# Recognition of Ferredoxin by a Nanobody

The target was ferredoxin.

Target sequence: MAFIVTDNCIKCKYTDCVEVCPVDCFYEGPNFLVIDPDECIDCALCEPECPAEAIFSEDELPADQVQFVELNAELAGKWPNITEKKDPLPDAEEWDGKPDKLQYLEK

Starting nanobody, numbered sequentially along the chain: EVQLVESGGGLVQAGGSLRLFCAASGFTLRLYPVAWLRQAPGKRREWVALIDKDDILYYADSVKDRFTISRDNAKNTVSLQMNSLKPEDTAIYFCARYGKGHNTLWGQGTQVTVSS

In silico complex, binder last:
């Protein structure tokens, strides 16, 4: 099993989760983060660190977030590795909690 | 050329112990997170233990207090001491060295069989 970054991370990209990953399996796009499911060790350290509450175990994904399973795997193969925390996106607090942000994902 | 080679697997009775070794060649293990994972027949590969680049130790709940991961920099190895073995510990055990940017290196695996 792996942990999955889901909708609320889009446009927020807080990156607090990146600091606690012992295997550096996060990859970053312009306004979103993903976890490589083949590299994730299922340690759960990142889940409580996300201010947007956007990270879930694959077994505990909300039903409306299941499309992020394949999206994380796909984008992890395309995006550069992020290993250190960065500042959130400028409008993170404005976007935090807004629904249905997949339409705003920048690839 | 870089590679990892696991050794130390075998057949053991329930309640017994084994020690697995993961030896690196072509690079220095000290600088990398190293994990043990296992795959039982018909199951997904699952994580067992990790020693990170700062020597912080992590264990899956199913093996906590029975297994111990350690690093030997002089021998360029990571080992897994497995105590109080159970039949459900039967699997192929793999070591993996994690690197940045999809540079995970896998060994070929070593079989552990725990008889009841």
């Amino acid at each position: 099993m792996a942990f999955i970054v889901t909708d609320n991370c889009i446009k927020c990209k807080y990156t607090d989760c990146v600091e606690v990953c012992p295997v550096d399996c996060f990859y970053e796009g312009p306004n979103f983060l993903v976890i490589d499911p083949d590299e994730c060790i299922d340690c759960a350290l990142c889940e409580p660190e996300c201010p947007a509450e956007a990270i879930f175990s694959e077994d505990e994904l909300p039903a409306d977030q299941v499309q992020f399973v394949e999206l994380n795997a796909e984008l992890a193969g395309k995006w550069p590795n992020i290993t250190e925390k960065k500042d959130p996106l400028p409008d993170a607090e404005e976007w935090d909690g807004k629904p249905d942000k997949l339409q705003y994902l920048e690839k | 050329e870089v590679q990892l080679v696991e050794s130390g697997g075998g057949l053991v009775q329930a309640g017994g112990s084994l020690r697995l070794f993961c030896a690196a060649s072509g690079f220095t293990l000290r600088l990398y997170p190293v994990a043990w994972l296992r795959q039982a027949p018909g199951k997904r590969r699952e994580w067992v233990a990790l020693i990170d680049k700062d020597d912080i130790l992590y264990y899956a709940d199913s093996v906590k207090d029975r297994f111990t991961i350690s690093r030997d920099n002089a021998k360029n190895t990571v080992s897994l001491q497995m105590n109080s073995l159970k039949p459900e510990d039967t699997a192929i055990y793999f070591c993996a060295r994690y690197g940045k940017g999809h540079n995970t290196l896998w060994g070929q695996g070593t079989q552990v069989t725990v008889s009841s």

All complexes were computer models, and all binding outcomes were predicted from them rather than measured.

## 1. Positions 58 and 102

The nanobody's edits were Y to V at position 58 and H to E at position 102. Y58, in CDR2, had packed against the target's P22 and L45. H102, in CDR3, had hydrogen-bonded to the target's Y27, D36, E39 and A76 backbone.

Swapping in the pair left a far weaker predicted binder, with no reliable pose. A carboxylate beside the target's acids would plausibly be repelled, although the lost Y58 ring may also have mattered.

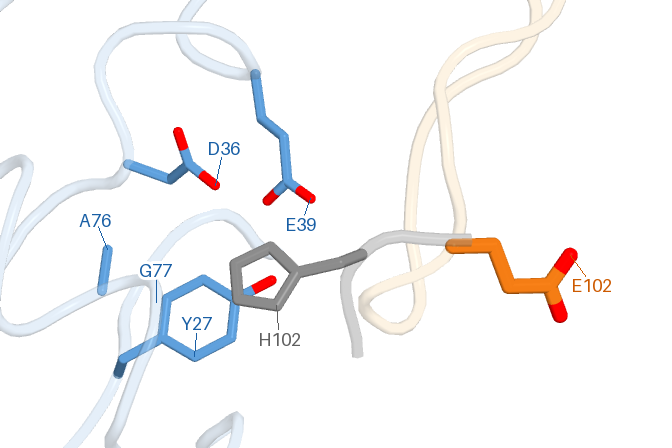
H to E at position 102, with the old side chain gray, the new one orange, and target residues including Y27, D36 and E39 blue. Here and below, any dashes link polar atoms that lie close in one sampled model; only those that persist from model to model count as bonds in the text.

## 2. Positions 58 and 104

This design combined Y to G at position 58 with T to W at position 104. Y58 had covered the target's P22 and L45, while T104, in CDR3, had grazed its E39.

With these edits, the nanobody was expected to bind much less tightly, and no convincing complex emerged. Either lost packing or crowding by tryptophan could have been responsible.

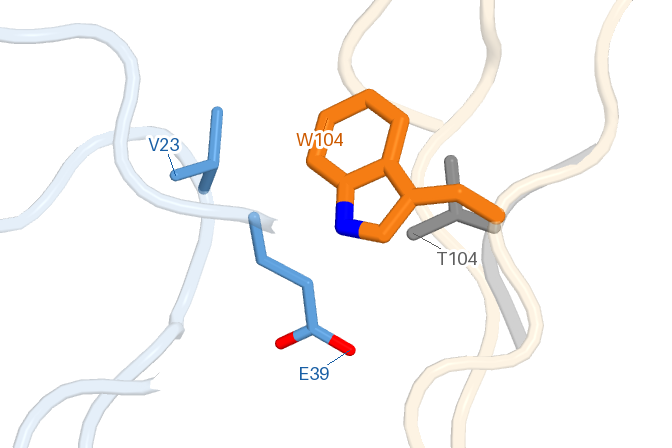
T to W at position 104, laid onto the earlier pose, with the target's V23 and E39.

## 3. Positions 101 and 102

The edits were G to A at position 101 and H to P at position 102. The G101 backbone had hydrogen-bonded to the target's N81, next to the polar network of H102.

The pair seemed to diminish predicted affinity sharply, leaving the pose uncertain. Proline lacks histidine's hydrogen-bonding groups, and both edits restrict the backbone, so the loop may have lost its shape as well as its partners.

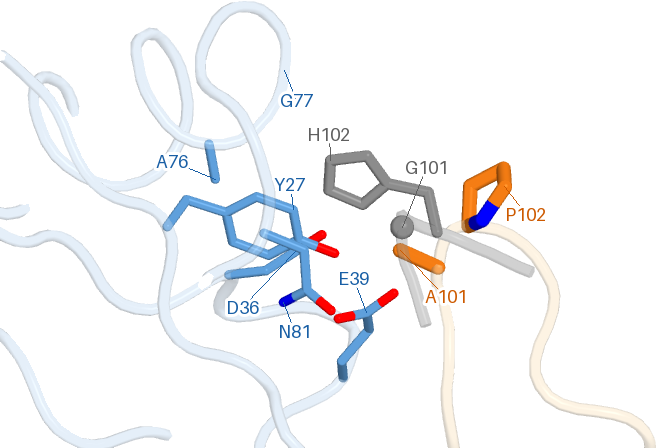
G to A at position 101 and H to P at position 102, with target residues including Y27, D36, E39 and N81.

## 4. Position 104

The single edit was T to V at position 104, where threonine had only brushed the target's E39.

Predicted binding was improved, and this design became the baseline. V104 and H102 both now packed against the target's E39, although L50 lost contact with its V23. Replacing a hydroxyl with a methyl probably suited the aliphatic stem of the glutamate.

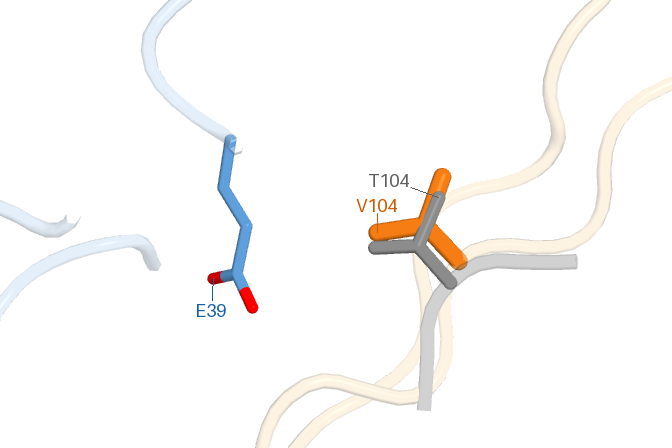
T to V at position 104, with the target's E39.

## 5. Positions 50 and 98

The edits were L to V at position 50, in CDR2, and Y to F at position 98, in CDR3. L50 had touched the target's P22 and I41, and Y98 its V23, E39 and I41.

Swapping them in gave a stronger predicted binder, and both joined the baseline. F98 kept the tyrosine's partners, while V50 met the target's P22 and V23. The nanobody's P33 reached the target's V23 and K53 formed a salt bridge with its D24, though R44, K100 and G101 lost contacts. Slightly smaller side chains may have allowed closer seating, but neither edit was tested alone.

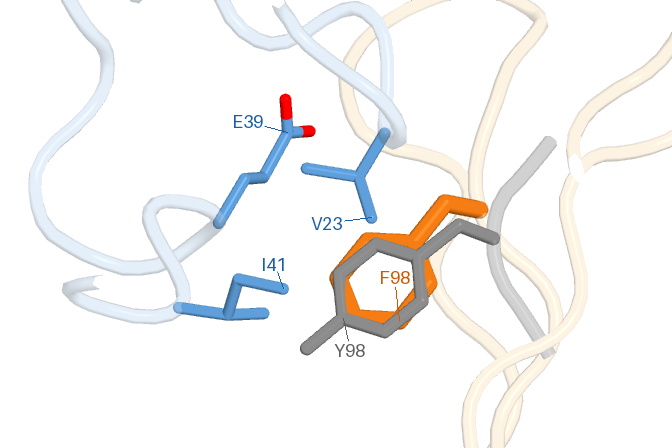
Y to F at position 98, with the target's V23, E39 and I41.

## 6. Position 52

The edit was D to W at position 52, in CDR2, where aspartate had rested on the target's P22.

With tryptophan, the nanobody was expected to bind far less tightly, and it found no dependable pose. The indole was probably too large for this site.

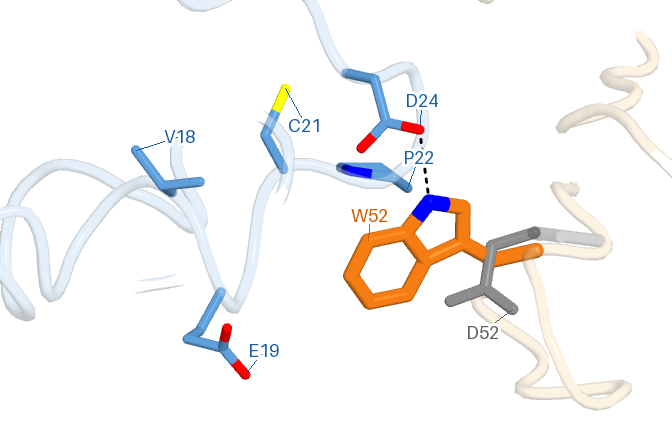
D to W at position 52, with target residues including E19, P22 and D24.

## 7. Position 33

The edit was P to V at position 33, in CDR1. Proline had packed against the target's V23.

Valine seemed to diminish predicted affinity. It kept that contact, and others appeared elsewhere, so the contacts did not explain the decline. Proline's rigidity may have helped shape the loop.

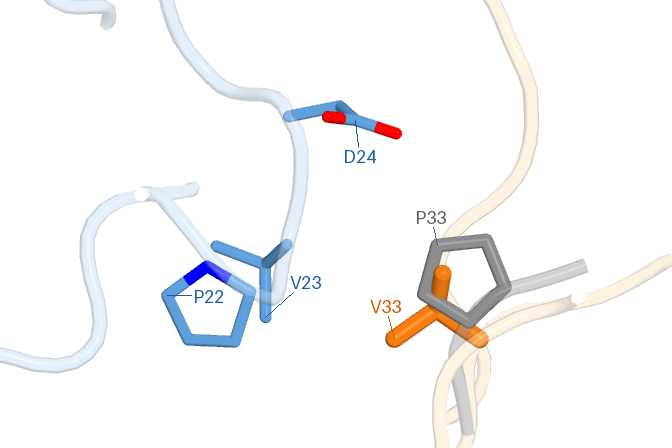
P to V at position 33, with the target's P22, V23 and D24.

## 8. Positions 98 and 100

The edits were F to Y at position 98 and K to P at position 100. F98 had lain against the target's V23, E39 and I41, whereas K100 had scarcely reached its N81.

Modeled binding was impaired. P100 remained peripheral, and Y98 missed the target's I41, although H102 gained contacts with its D36 and E39. Tyrosine had reached that isoleucine in the starting design, so the hydroxyl alone was an incomplete explanation; proline may have altered the loop.

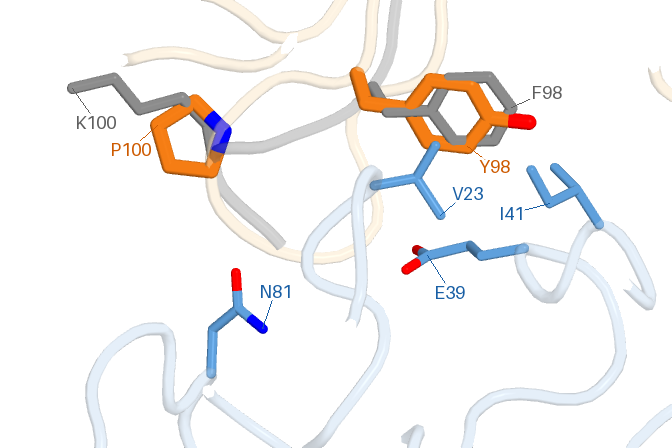
F to Y at position 98 and K to P at position 100, with the target's V23, E39, I41 and N81.

## 9. Positions 58 and 98

This design paired Y to F at position 58 with F to V at position 98. Y58 had contacted the target's P22 and L45, and F98 its V23, E39 and I41.

Swapping in both left a weaker predicted binder. F58 kept the tyrosine's packing, but V98 fell short of the target's I41, making it the likelier cause. A new salt bridge from the nanobody's R44 to the target's D59 did not compensate.

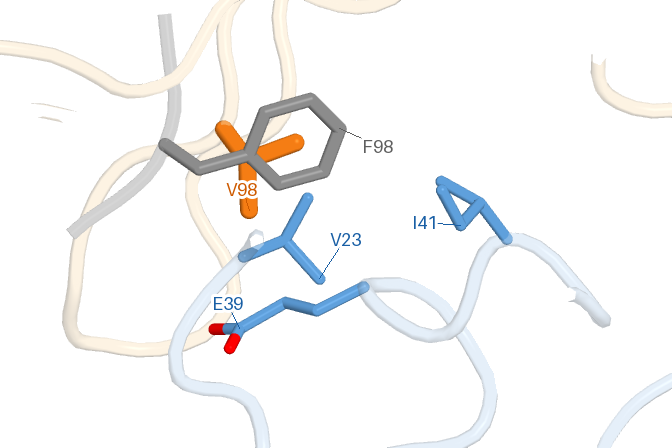
F to V at position 98, with the target's V23, E39 and I41.

## 10. Position 99

The edit was G to A at position 99, in CDR3. Glycine had made glancing contact with the target's V23.

With alanine, the nanobody was expected to bind less tightly. A99 merely skimmed the target's E39. The methyl added little packing and may have disfavored a backbone conformation open to glycine.

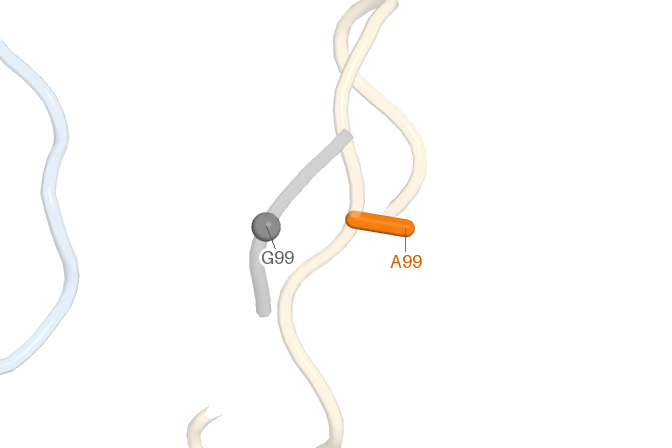
G to A at position 99, with the old binder laid onto the new pose and no target residue near enough to draw.

## 11. Position 98

The edit was F to L at position 98, whose ring had spanned the target's V23, E39 and I41.

Leucine seemed to diminish predicted affinity greatly, and no credible pose remained. Hydrophobicity alone was apparently insufficient, as a branched chain cannot reproduce a broad, flat ring.

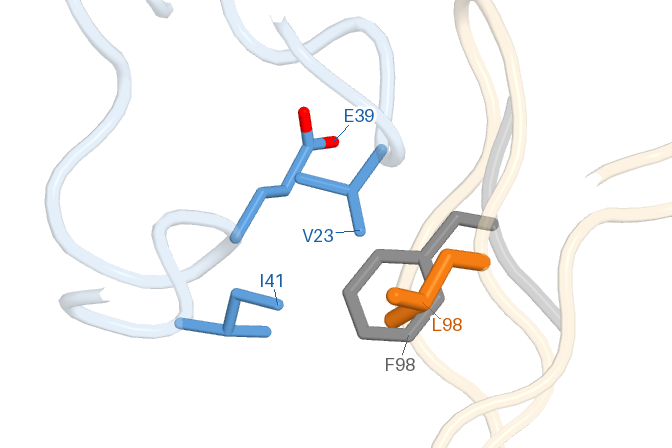
F to L at position 98, with the target's V23, E39 and I41.

## 12. Positions 50 and 98

The edits were V to A at position 50 and F to V at position 98. Together, the old residues had covered the target's P22, V23, E39 and I41.

Predicted binding was severely impaired, and the nanobody's placement became unreliable. Shrinking both side chains probably left the hydrophobic center underpacked.

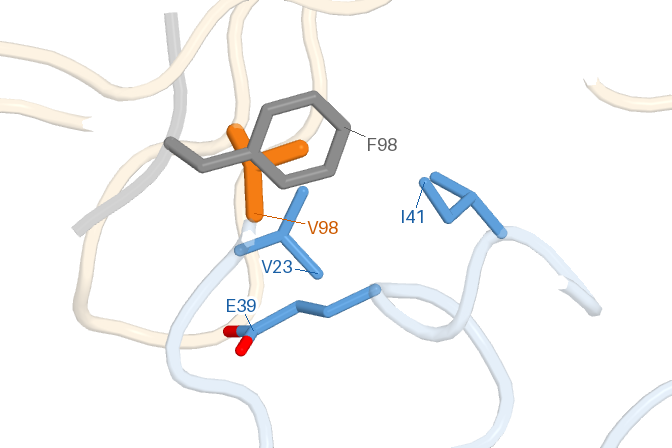
F to V at position 98, shown with target residues V23, E39 and I41.

## 13. Position 33

The edit was P to R at position 33, replacing the proline that touched the target's V23.

Swapping in arginine gave a weaker predicted binder. R33 packed along the target's P22, V23 and D24, hydrogen-bonded to the P22 backbone and formed a salt bridge with D24. However, the nanobody's K53 lost its own bridge, and H102 stopped packing against the target's A76. Arginine apparently displaced an existing charge pair, while also removing proline's rigidity.

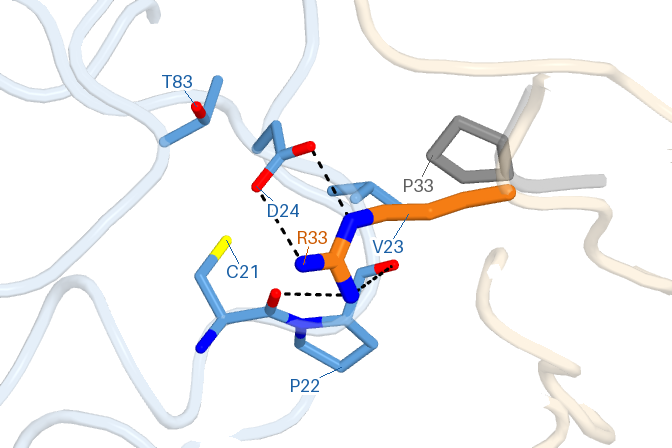
P to R at position 33, with target residues including P22, V23 and D24.

## 14. Positions 30 and 52

The edits were R to S at position 30, in CDR1, and D to N at position 52. R30 had made no consistent target contact, and D52 had packed against the target's P22.

With both, the nanobody was expected to bind more tightly, and the design became the baseline. S30 stayed clear of the target and N52 only grazed its P22, so contacts offered no explanation. Removing a negative charge near an acidic surface may have helped, but the edits were not separated.

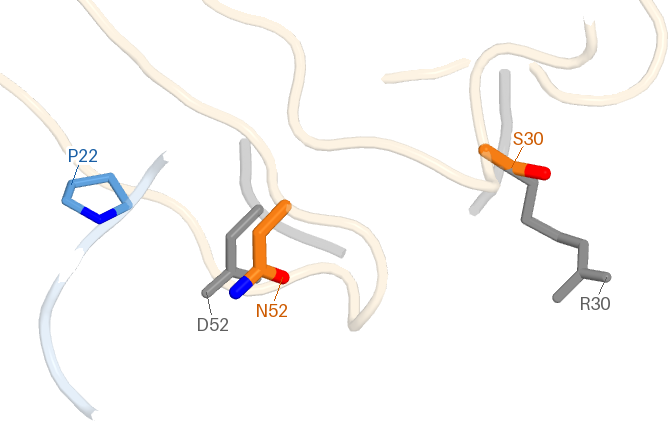
R to S at position 30 and D to N at position 52, with the target's P22.

## 15. Position 98

The edit was F to V at position 98, this time alone, removing the ring from the target's V23, E39 and I41.

It seemed to diminish predicted affinity markedly. V98 again missed the target's I41, and the nanobody's G101 lost a backbone hydrogen bond to the target's Y27. The ring probably both filled the interface and supported CDR3.

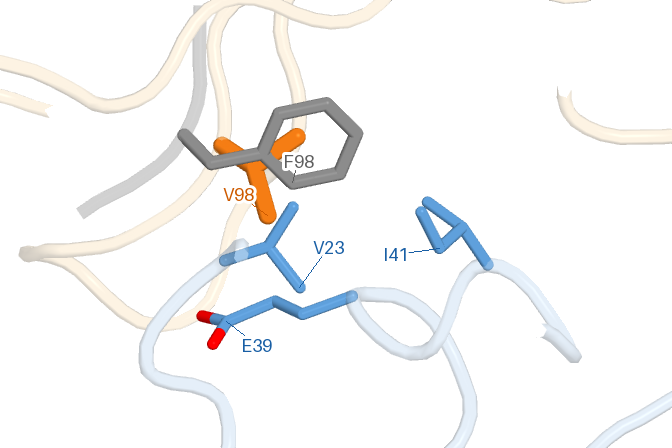
The lone edit of F to V at position 98, with the target's V23, E39 and I41.

## 16. Positions 53 and 98

The edits were K to R at position 53, in CDR2, and F to G at position 98. K53 had paired with the target's D24, and F98 had covered its V23, E39 and I41.

Modeled binding was greatly impaired. R53 kept the salt bridge, but the pose shifted, with G98 bonding backbone to backbone with the target's P22. The nanobody's P33, W47 and Y58 lost their packing on the target's V23, I41 and P22, respectively. The missing ring was the more plausible cause.

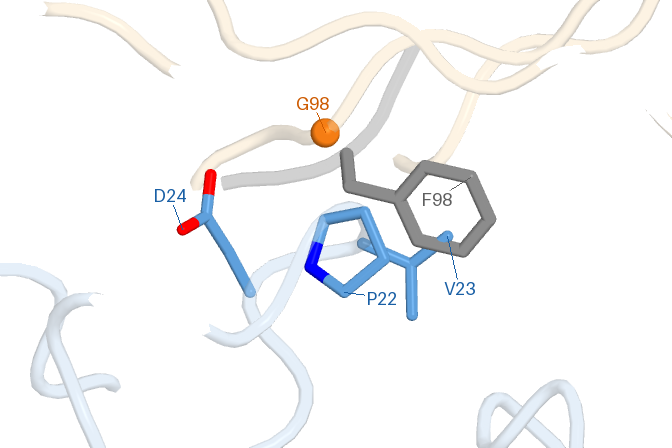
F to G at position 98, with the old binder laid onto the new pose and the target's P22, V23 and D24.

## 17. Position 99

The edit was G to L at position 99, where glycine had lightly touched the target's V23 and E39.

Swapping in leucine left a much weaker predicted binder. L99 hardly engaged the target's E39, and contacts gained by K100 and H102 did not compensate. As with alanine, a side chain here may have strained the loop.

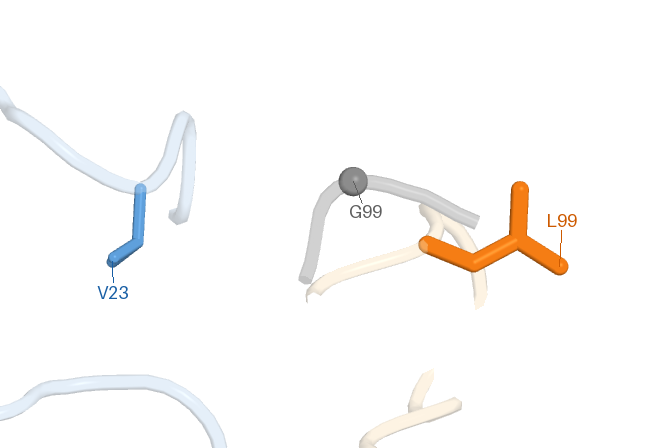
G to L at position 99, with the target's V23.

## 18. Positions 58 and 101

The edits were Y to I at position 58 and G to D at position 101. Y58 had packed against the target's P22 and L45, and the G101 backbone had bonded to its Y27.

With this pair, the nanobody was expected to bind far less tightly. I58 retained the tyrosine's partners, but D101 made no lasting contact, and H102 stopped packing against the target's A76. This suggested a disturbed CDR3, without clearing isoleucine.

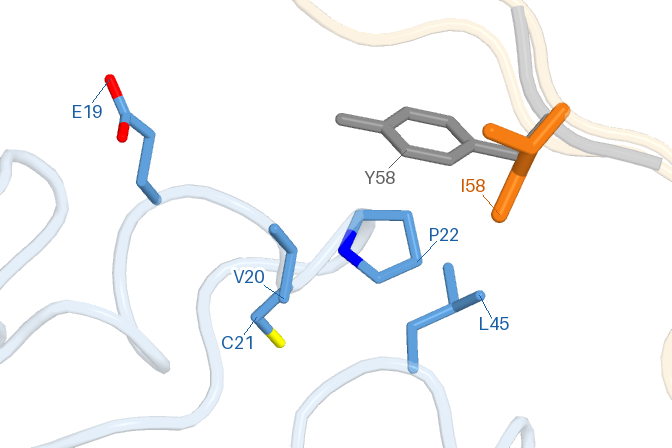
Y to I at position 58, with target residues including P22 and L45.

## 19. Positions 52 and 58

The edits were N to S at position 52 and Y to R at position 58. N52 had skirted the target's P22, while Y58 had packed against both that proline and L45.

The pair seemed to diminish predicted affinity substantially. S52 remained marginal, and R58 reached the target's L45 but lost its P22. A flexible, charged chain was probably a poor substitute for a ring on this nonpolar patch.

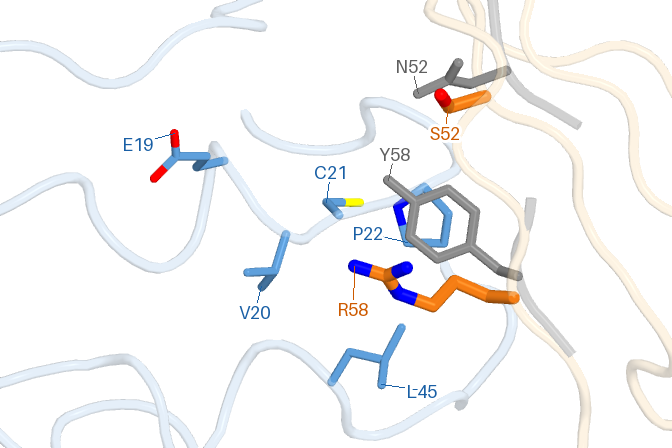
N to S at position 52 and Y to R at position 58, with target residues including E19, P22 and L45.

## What ferredoxin favored in a binder

Design 14 was the best overall, carrying S30, V50, N52, F98 and V104. It was predicted to bind far better than the starting nanobody, with moderate confidence in its modeled interface.

Final sequence: EVQLVESGGGLVQAGGSLRLFCAASGFTLSLYPVAWLRQAPGKRREWVAVINKDDILYYADSVKDRFTISRDNAKNTVSLQMNSLKPEDTAIYFCARFGKGHNVLWGQGTQVTVSS

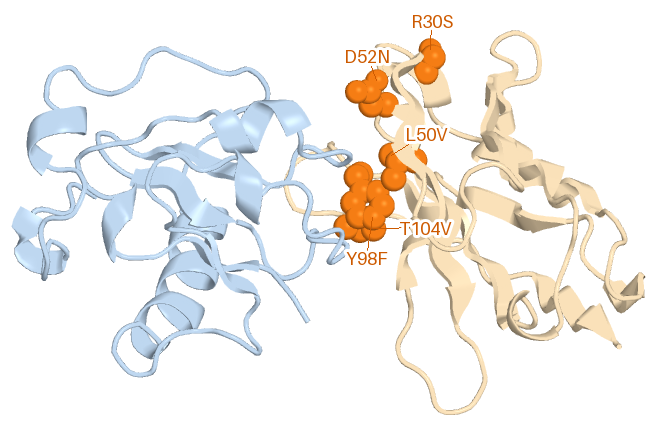
The final complex, with the target pale blue, the nanobody pale orange, and side chains differing from the start as orange spheres.

The predictions favored close nonpolar packing over the target's P22, V23, I41 and L45. On the nanobody, this meant phenylalanine at 98, proline at 33, compact valine at 50 and tyrosine at 58, although 58 was never edited alone. Framework residues L37 and W47 added packing against the target's I41.

Around this center, the favored design paired K53 with the target's D24, laid V104 against its E39, and used H102 to hydrogen-bond with its Y27, D36 and A76 backbone. It kept glycine at 99 and 101 and a modest, neutral side chain at 52.

The predictions argued against smaller or aliphatic residues at 98, side chains at 99, bulk at 52, and an arginine at 33 competing for the target's D24. Acidic residues at 101 and 102 also fared poorly, though only in paired edits. Extra contacts were no guarantee of better predicted binding; preserving the central packing and the shape of CDR3 appeared to matter more.